Designing a binder for a Mitsuokella VRR-NUC domain-containing protein

This site poses a problem of mixed chemistry: leucine, proline and aromatic side chains lie among lysines and arginines, so a binder must cover greasy surface while accommodating positive charge. The target is a VRR-NUC domain-containing protein from Mitsuokella, and the binder is a helical miniprotein of 94 residues.

Target sequence: MNKLESYMERNLGMVLDEWGCLYLKFVSPGHAGVPDRMILTPGGHVVFVELKQEGKKLRPLQVYWQKTLRRRHFAAFVVSDKDSARKCLGYVNEVLRQEEDAVEKERLDRYDF

Starting binder: MVEDLLELIEETVEEEGLDPEEIERFVREKQEELENMSPDELEEYLEKEYPDYASFFREAREEGTTDLQRIAALLIALEYLDRRLDEAEEEEEQ

Structure prediction before any mutation:
């Protein structure tokens, strides 16, 4: 793996910005363990991201939030290395593709063909 | 909420090889320490002493949870576990 690929996979924010997403810090005071970041797609989807140093385990309340968000049908990822970053970005890419398909369908349906 | 917090504590204890009796005793002792506090007193106590956990408690109150002393004790136990894990990581890094 070359340095450019490693850099891009560790810099989620740059990739997400290029894809038209917002990559924002997530804070909820009094809720220890909430994921570090939210990804907001142009089509209105939210993906939660917990950033973790490679080799470090999730803390108990971080595990709690991952499970809680998924039970509510939100996407939640833990990103700690190249592979987990690629899984997160792959999911976001598929969401963006579906959003593009939906926009095209809505545009056509508006003309009552 | 109580069931989710209990499960989380039990899973953490098992995964990290901690003594489950130690954690059960911790929760029991904390619940006893808090047994005479009203819901308002518990909320004020958590806001002052455990501010990073206080919103979980307020949600439990809003949901009508009846065993508020147990919720508070479980939240304090999670803070205790987090400190134990921090200490373990610091020892590994030395």
């Amino acid at each position: 793996m070359n340095k450019l690929e490693s850099y891009m996979e560790r810099n989620l924010g740059m990739v997400l910005d290029e894809w038209g997403c917002l990559y924002l810090k997530f804070v909820s005071p009094g809720h220890a363990g909430v994921p570090d970041r939210m990804i907001l797609t142009p089509g209105g989807h939210v993906v939660f991201v917990e950033l973790k140093q490679e080799g470090k385990k999730l803390r108990p309340l971080q595990v709690y939030w991952q499970k809680t968000l998924r039970r509510r049908h939100f996407a939640a990822f833990v990103v700690s290395d190249k592979d987990s970053a690629r899984k997160c970005l792959g999911y976001v890419n598929e969401v963006l593709r579906q959003e593009e398909d939906a926009v095209e369908k809505e545009r056509l349906d508006r003309y009552d063909f | 909420m109580v069931e989710d917090l209990l499960e989380l504590i039990e899973e953490t204890v098992e995964e990290e090889g901690l003594d489950p009796e130690e954690i059960e005793r911790f929760v029991r002792e904390k619940q006893e320490e808090l047994e005479n506090m009203s819901p308002d007193e518990l909320e004020e106590y958590l806001e002052k002493e455990y501010p990073d956990y206080a919103s979980f408690f307020r949600e439990a109150r809003e949901e009508g949870t009846t065993d508020l002393q147990r919720i508070a004790a479980l939240l304090i136990a999670l803070e205790y576990l987090d400190r134990r894990l921090d200490e373990a990581e610091e020892e590994e890094e030395q």

All structures and binding outcomes here are computed predictions, not measurements. Every mutation is in the binder, and each candidate is compared with the parent sequence, the best design so far.

1. Leu8 packs against target Pro60, Leu61, Val63 and Tyr64, while Asp82 and Glu89 form salt bridges with target Arg59, Glu89 also with Lys56. With Leu8Ile, Asp82Ser and Glu89Leu, would binding stay the same? Result: No, it is predicted to decrease. Ile8 misses Leu61, and both acids' salt bridges disappear. Lost charge pairing and poorer packing may each contribute.

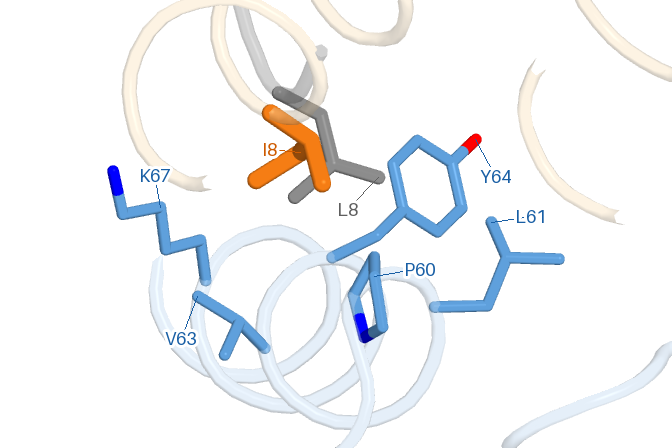
Leu8Ile beside target Pro60, Leu61, Val63 and Tyr64, with the old side chain gray, the new one orange and target residues blue. Here and below, any dashes link polar atoms that lie close in one sampled model; a bond that most other predictions lack is treated as absent in the text.

2. Phe56 lies against target His31, Leu61, Tyr64 and Trp65; Asp82 and Asp86 pair with target Arg59. Are Phe56Tyr, Asp82Gly and Asp86Met likely to strengthen binding? Result: No, they probably weaken it. Tyr56 hydrogen-bonds to Trp65 and the target's Ala32 backbone but leaves Tyr64, and Arg59 loses two partners. The new bonds apparently do not repay these losses.

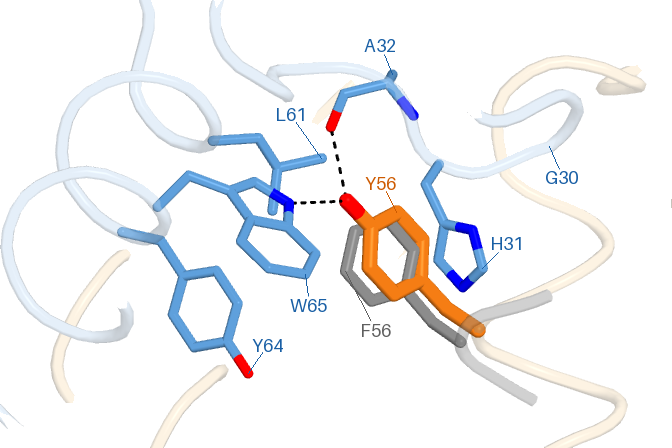
Phe56Tyr beside target His31, Ala32, Leu61, Tyr64 and Trp65.

3. Leu8, Phe56 and Leu78 all touch target Leu61. Is a candidate with Leu8Met, Phe56Gln and Leu78Phe expected to keep, gain or lose binding? Result: It is likely to lose a great deal. No reliable bound arrangement emerges. Replacing the ring with polar glutamine plausibly undermines the hydrophobic contact, though the other mutations may share responsibility.

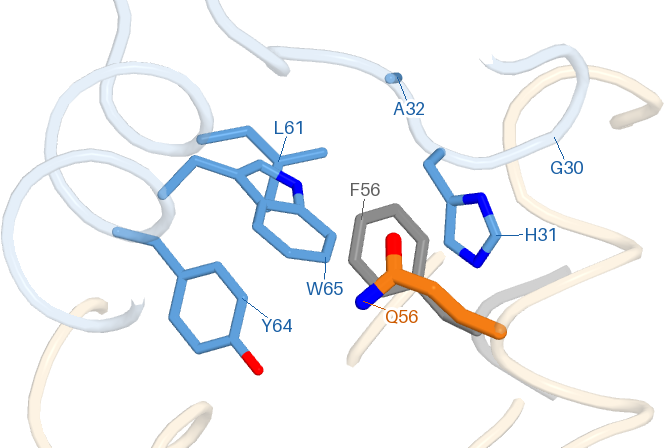
Phe56Gln beside target His31, Leu61, Tyr64 and Trp65.

4. Ser55 hydrogen-bonds to the target backbone at Pro29 and Gly30, Phe56 covers the target's aromatic patch, and binder Gln31 makes no lasting contact. Could Gln31Arg, Ser55Phe and Phe56Leu cost the binder some grip? Result: No, the predicted grip tightens, and this becomes the parent sequence. Phe55 takes over target His31, Leu61, Tyr64 and Trp65, Leu56 rests on Tyr64, and Arg31 stays clear. Two hydrophobic side chains may cover this patch better than one.

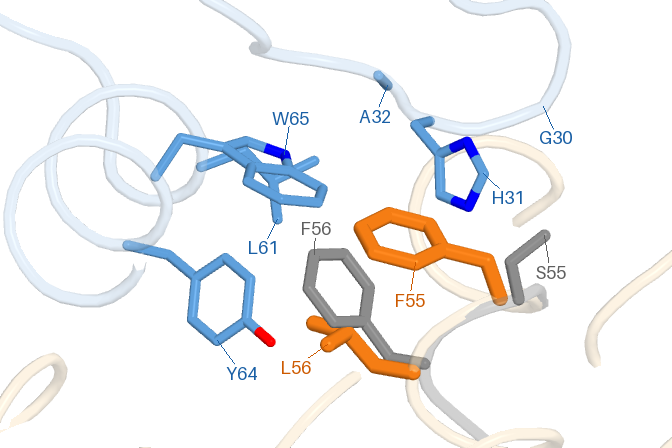
Ser55Phe and Phe56Leu near target His31, Leu61, Tyr64 and Trp65, with the old binder superimposed on the new pose.

5. Glu15 rests against target Lys57, while Phe55 and Leu56 cover the aromatic patch. What would Glu15Ser, Phe55Asn and Leu56Ser do to target engagement? Result: Probably make it much weaker. The complex cannot be modelled confidently, perhaps because small polar side chains offer little to the target's rings.

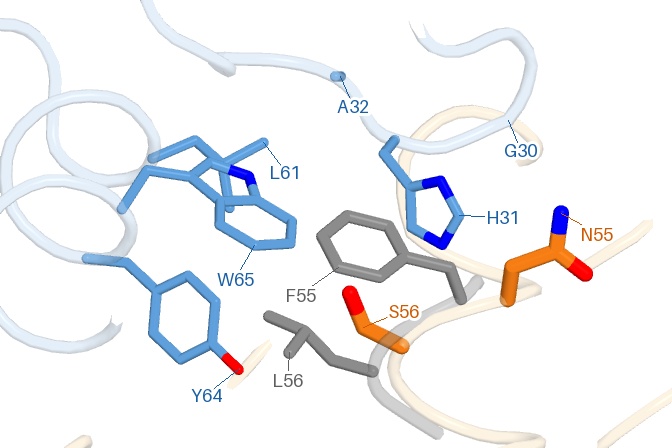
Phe55Asn and Leu56Ser near target His31, Leu61, Tyr64 and Trp65, with the candidate superimposed on the parent's pose.

6. Glu11 pairs with target Lys67, Leu78 grazes target Pro60, and Asp82 pairs with target Arg59. Should we worry about Glu11Asp, Leu78Trp and Asp82Tyr? Result: Yes, binding is predicted to worsen sharply. Asp11 keeps its bridge and Trp78 reaches Pro60, Leu61 and Tyr64. Tyr82 hydrogen-bonds to Arg59, but that arginine loses its bridges to positions 82 and 89. The added bulk may disturb the fit.

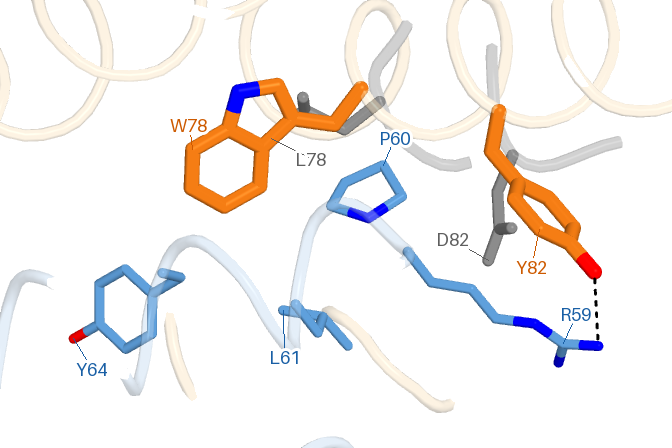
Asp82Tyr and Leu78Trp beside target Arg59, Pro60, Leu61 and Tyr64.

7. Val2 and Leu6 have no steady target contact; Glu16 bridges to target Lys57. If Val2Leu, Leu6Glu and Glu16Met were the only differences, would binding remain the same? Result: Yes, roughly, in the prediction, and the parent sequence stays. None of the new residues engages the target, suggesting that the Lys57 bridge is dispensable.

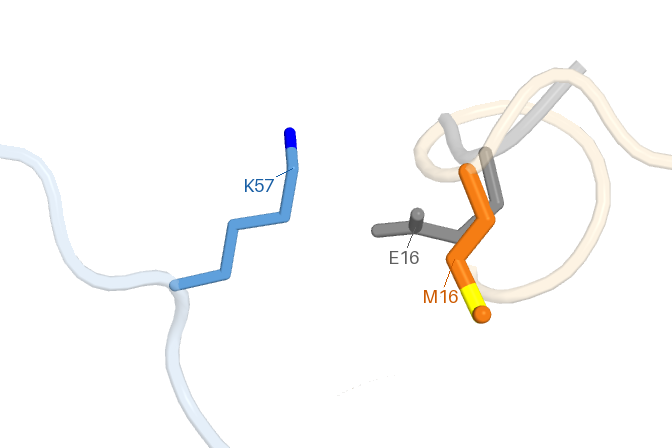
Glu16Met beside target Lys57.

8. Asp4, Glu7 and Glu16 pair with target Arg71, Lys67 and Lys57, respectively. Are Asp4Ser, Glu7Ser and Glu16Lys likely to improve binding? Result: No, they probably reduce it. All three bridges vanish, and Lys16 puts positive charge near Lys57. Cumulative losses, repulsion or both could be responsible.

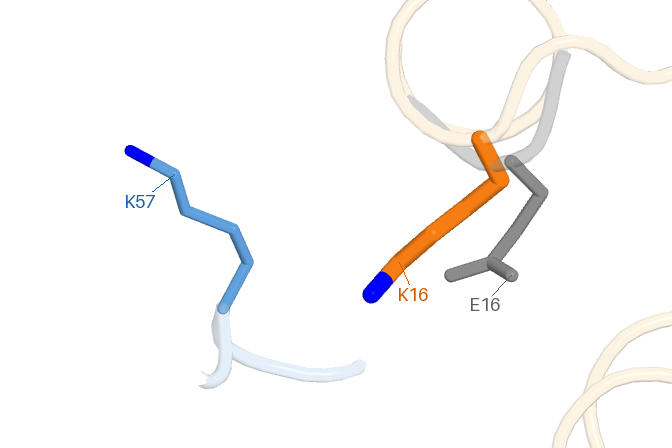
Glu16Lys beside target Lys57, with the old binder superimposed on the new pose.

9. Leu8 touches target Val63, Glu16 pairs with target Lys57, and Phe55 spans the aromatic patch. Should Leu8Phe, Glu16Asp and Phe55Leu keep, gain or lose binding? Result: A large loss is expected. Phe8 adds target Pro60 and Asp16 retains the bridge, but Leu55 reaches only target Gly30 and His31. Its withdrawal from Leu61, Tyr64 and Trp65 is the likeliest cause.

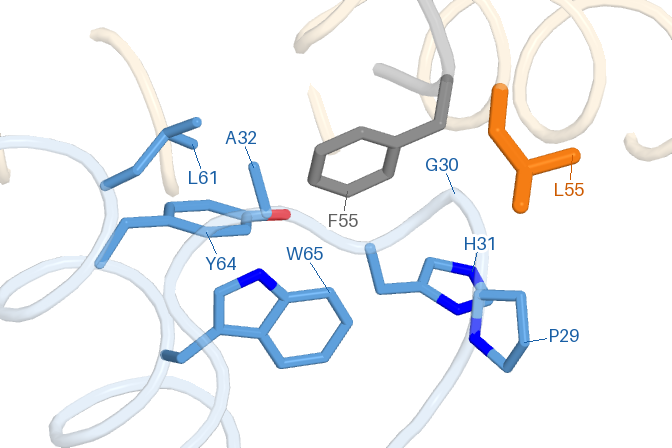
Phe55Leu beside target Gly30, His31, Leu61, Tyr64 and Trp65.

10. Glu11 bridges to target Lys67, Asp52 touches target Ala32, and Phe55 occupies the patch. Could Glu11Lys, Asp52Glu and Phe55Trp loosen the grip? Result: Yes, the modelled grip loosens greatly. Glu52 gains a backbone hydrogen bond with Ala32, but Lys11 abandons Lys67 and Trp55 misses target Leu61. Charge reversal and an ill-fitting larger ring are both plausible causes.

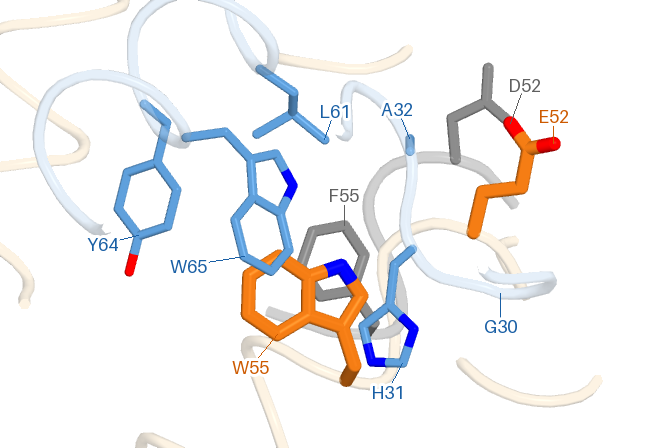
Phe55Trp and Asp52Glu near target His31, Ala32, Leu61, Tyr64 and Trp65.

11. Glu7 and Glu93 pair with target Lys67 and Lys56, and Tyr53 touches target Leu61. What follows for engagement from Glu7Ile, Tyr53Phe and Glu93Leu? Result: Probably little change, and none is adopted. Phe53 still meets Leu61, so the hydroxyl seems unnecessary. Both bridges go, as does that between Glu89 and target Arg59, suggesting that these outer pairs add little.

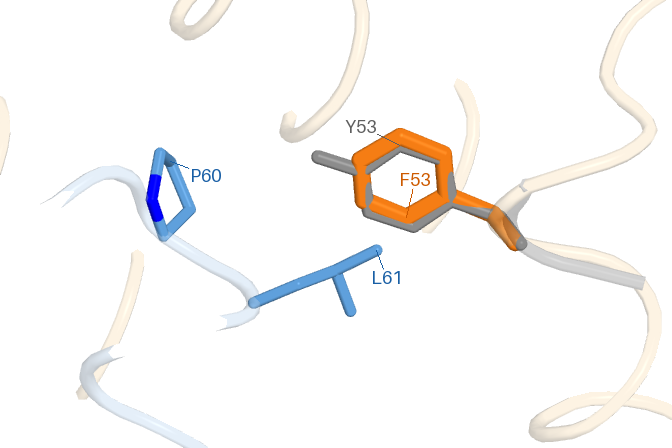
Tyr53Phe beside target Pro60 and Leu61.

12. Glu15 lies against target Lys57, while Leu85 and Asp86 lie against target Arg59, Asp86 with a salt bridge. Are Glu15Met, Leu85Ile and Asp86Glu cause for concern? Result: No, they should enhance binding, and this candidate becomes the parent sequence. Met15 and Ile85 keep their predecessors' contacts, Glu86 only brushes Arg59, and Glu89 gains a hydrogen bond to the Lys57 backbone. Methionine may suit lysine's hydrocarbon stem, but the contacts do not clearly explain the gain.

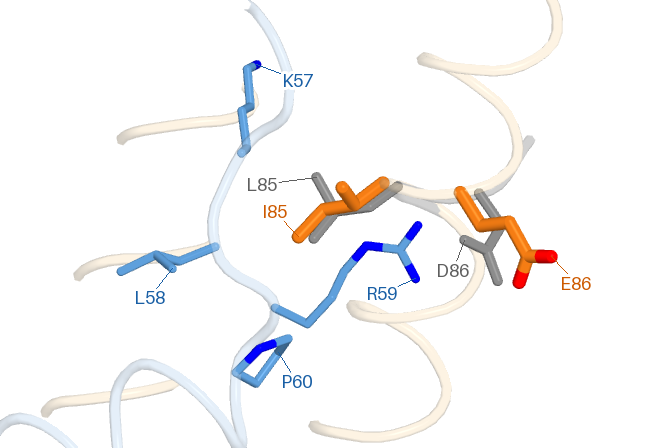
Leu85Ile and Asp86Glu beside target Lys57, Arg59 and Pro60.

13. Binder Phe26, Lys30 and Lys48 make no lasting target contact. With Phe26Leu, Lys30Arg and Lys48Glu, would binding stay the same? Result: Yes, it is predicted to stay about level, and the parent sequence stands. The replacements also remain off the interface, which probably explains why.

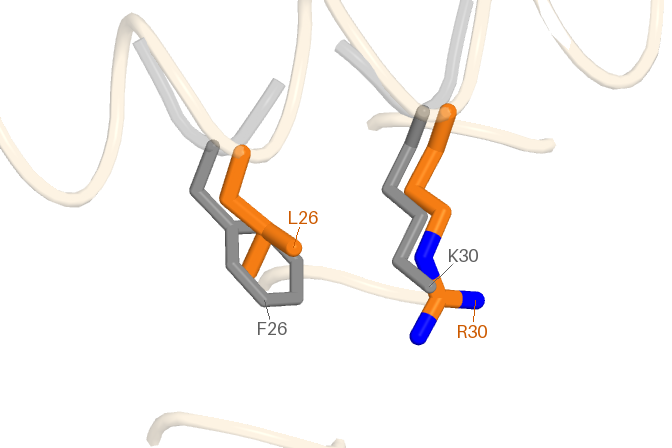
Phe26Leu and Lys30Arg, with no target residue near enough to draw.

14. Asp4 pairs with target Arg71; Val27 and Arg28 lie off the interface. Are Asp4Glu, Val27Ile and Arg28Gln likely to strengthen binding? Result: No, they are probably neutral and are not kept. Glu4 preserves the bridge, so either acid seems to serve, and the other two stay clear of the target.

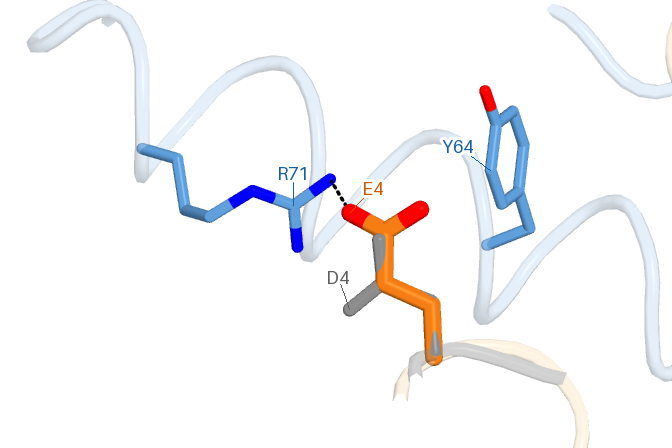
Asp4Glu beside target Tyr64 and Arg71.

15. Glu11 pairs with target Lys67, Phe55 covers the patch, and Leu78 skims target Pro60. Is binding expected to hold, rise or fall with Glu11Met, Phe55Tyr and Leu78Trp? Result: It is likely to fall steeply. Met11 loses the bridge. Tyr55 hydrogen-bonds to target Trp65 and the Ala32 backbone but leaves Leu61 and Tyr64, which Trp78 now touches. Tryptophan there may be a poor substitute for the phenylalanine's packing.

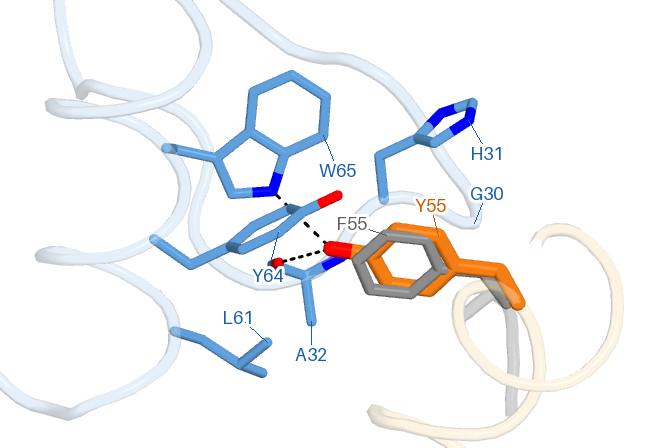
Phe55Tyr beside target His31, Ala32, Leu61, Tyr64 and Trp65.

16. Glu7 pairs with target Lys67 and Asp82 with target Arg59, which Glu86 only brushes. Could Glu7Asp, Asp82His and Glu86Asp cost some grip? Result: No, the predicted grip stays much as before, and the parent sequence is retained. Asp7 loses its bridge. His82 packs against target Arg59 and Pro60, while Asp86 bridges to Arg59, perhaps compensating for the acid removed at 82.

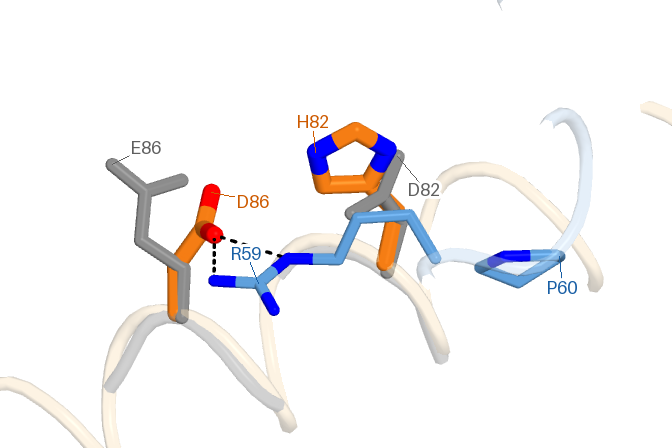
Asp82His and Glu86Asp beside target Arg59 and Pro60.

The best design overall is candidate 12, which carries Gln31Arg, Ser55Phe, Phe56Leu, Glu15Met, Leu85Ile and Asp86Glu. It has a confidently modelled interface and is predicted to bind better than the start.

Final binder: MVEDLLELIEETVEMEGLDPEEIERFVREKREELENMSPDELEEYLEKEYPDYAFLFREAREEGTTDLQRIAALLIALEYLDRRIEEAEEEEEQ

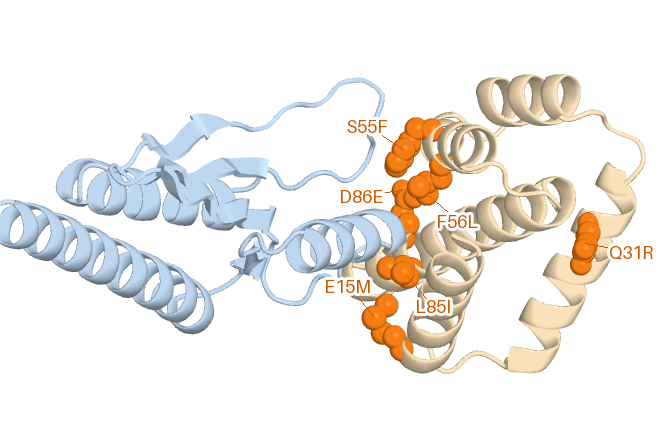
The final complex, with the target pale blue, the binder pale orange and side chains that differ from the start as orange spheres.

What does this target want from a binder? Although no mutation is tested alone, the predictions favor a hydrophobic center: phenylalanine at binder position 55 against target His31, Leu61, Tyr64 and Trp65, supported by Leu56, Leu8 and an aromatic ring at 53. Around it they favor Glu11 facing target Lys67, an acid at 4 facing target Arg71, and an acid at 82 or 86 facing target Arg59. Met15 and Ile85 pack against target Lys57 and Arg59 in the best design, while the bridges from 7, 16 and 93 appear more expendable.

The predictions argue against replacing Phe55, even with another aromatic, and against small polar residues at 56 or bulky rings at 78. They also disfavor stripping acids from both 82 and 86, or placing lysine opposite the target's lysines.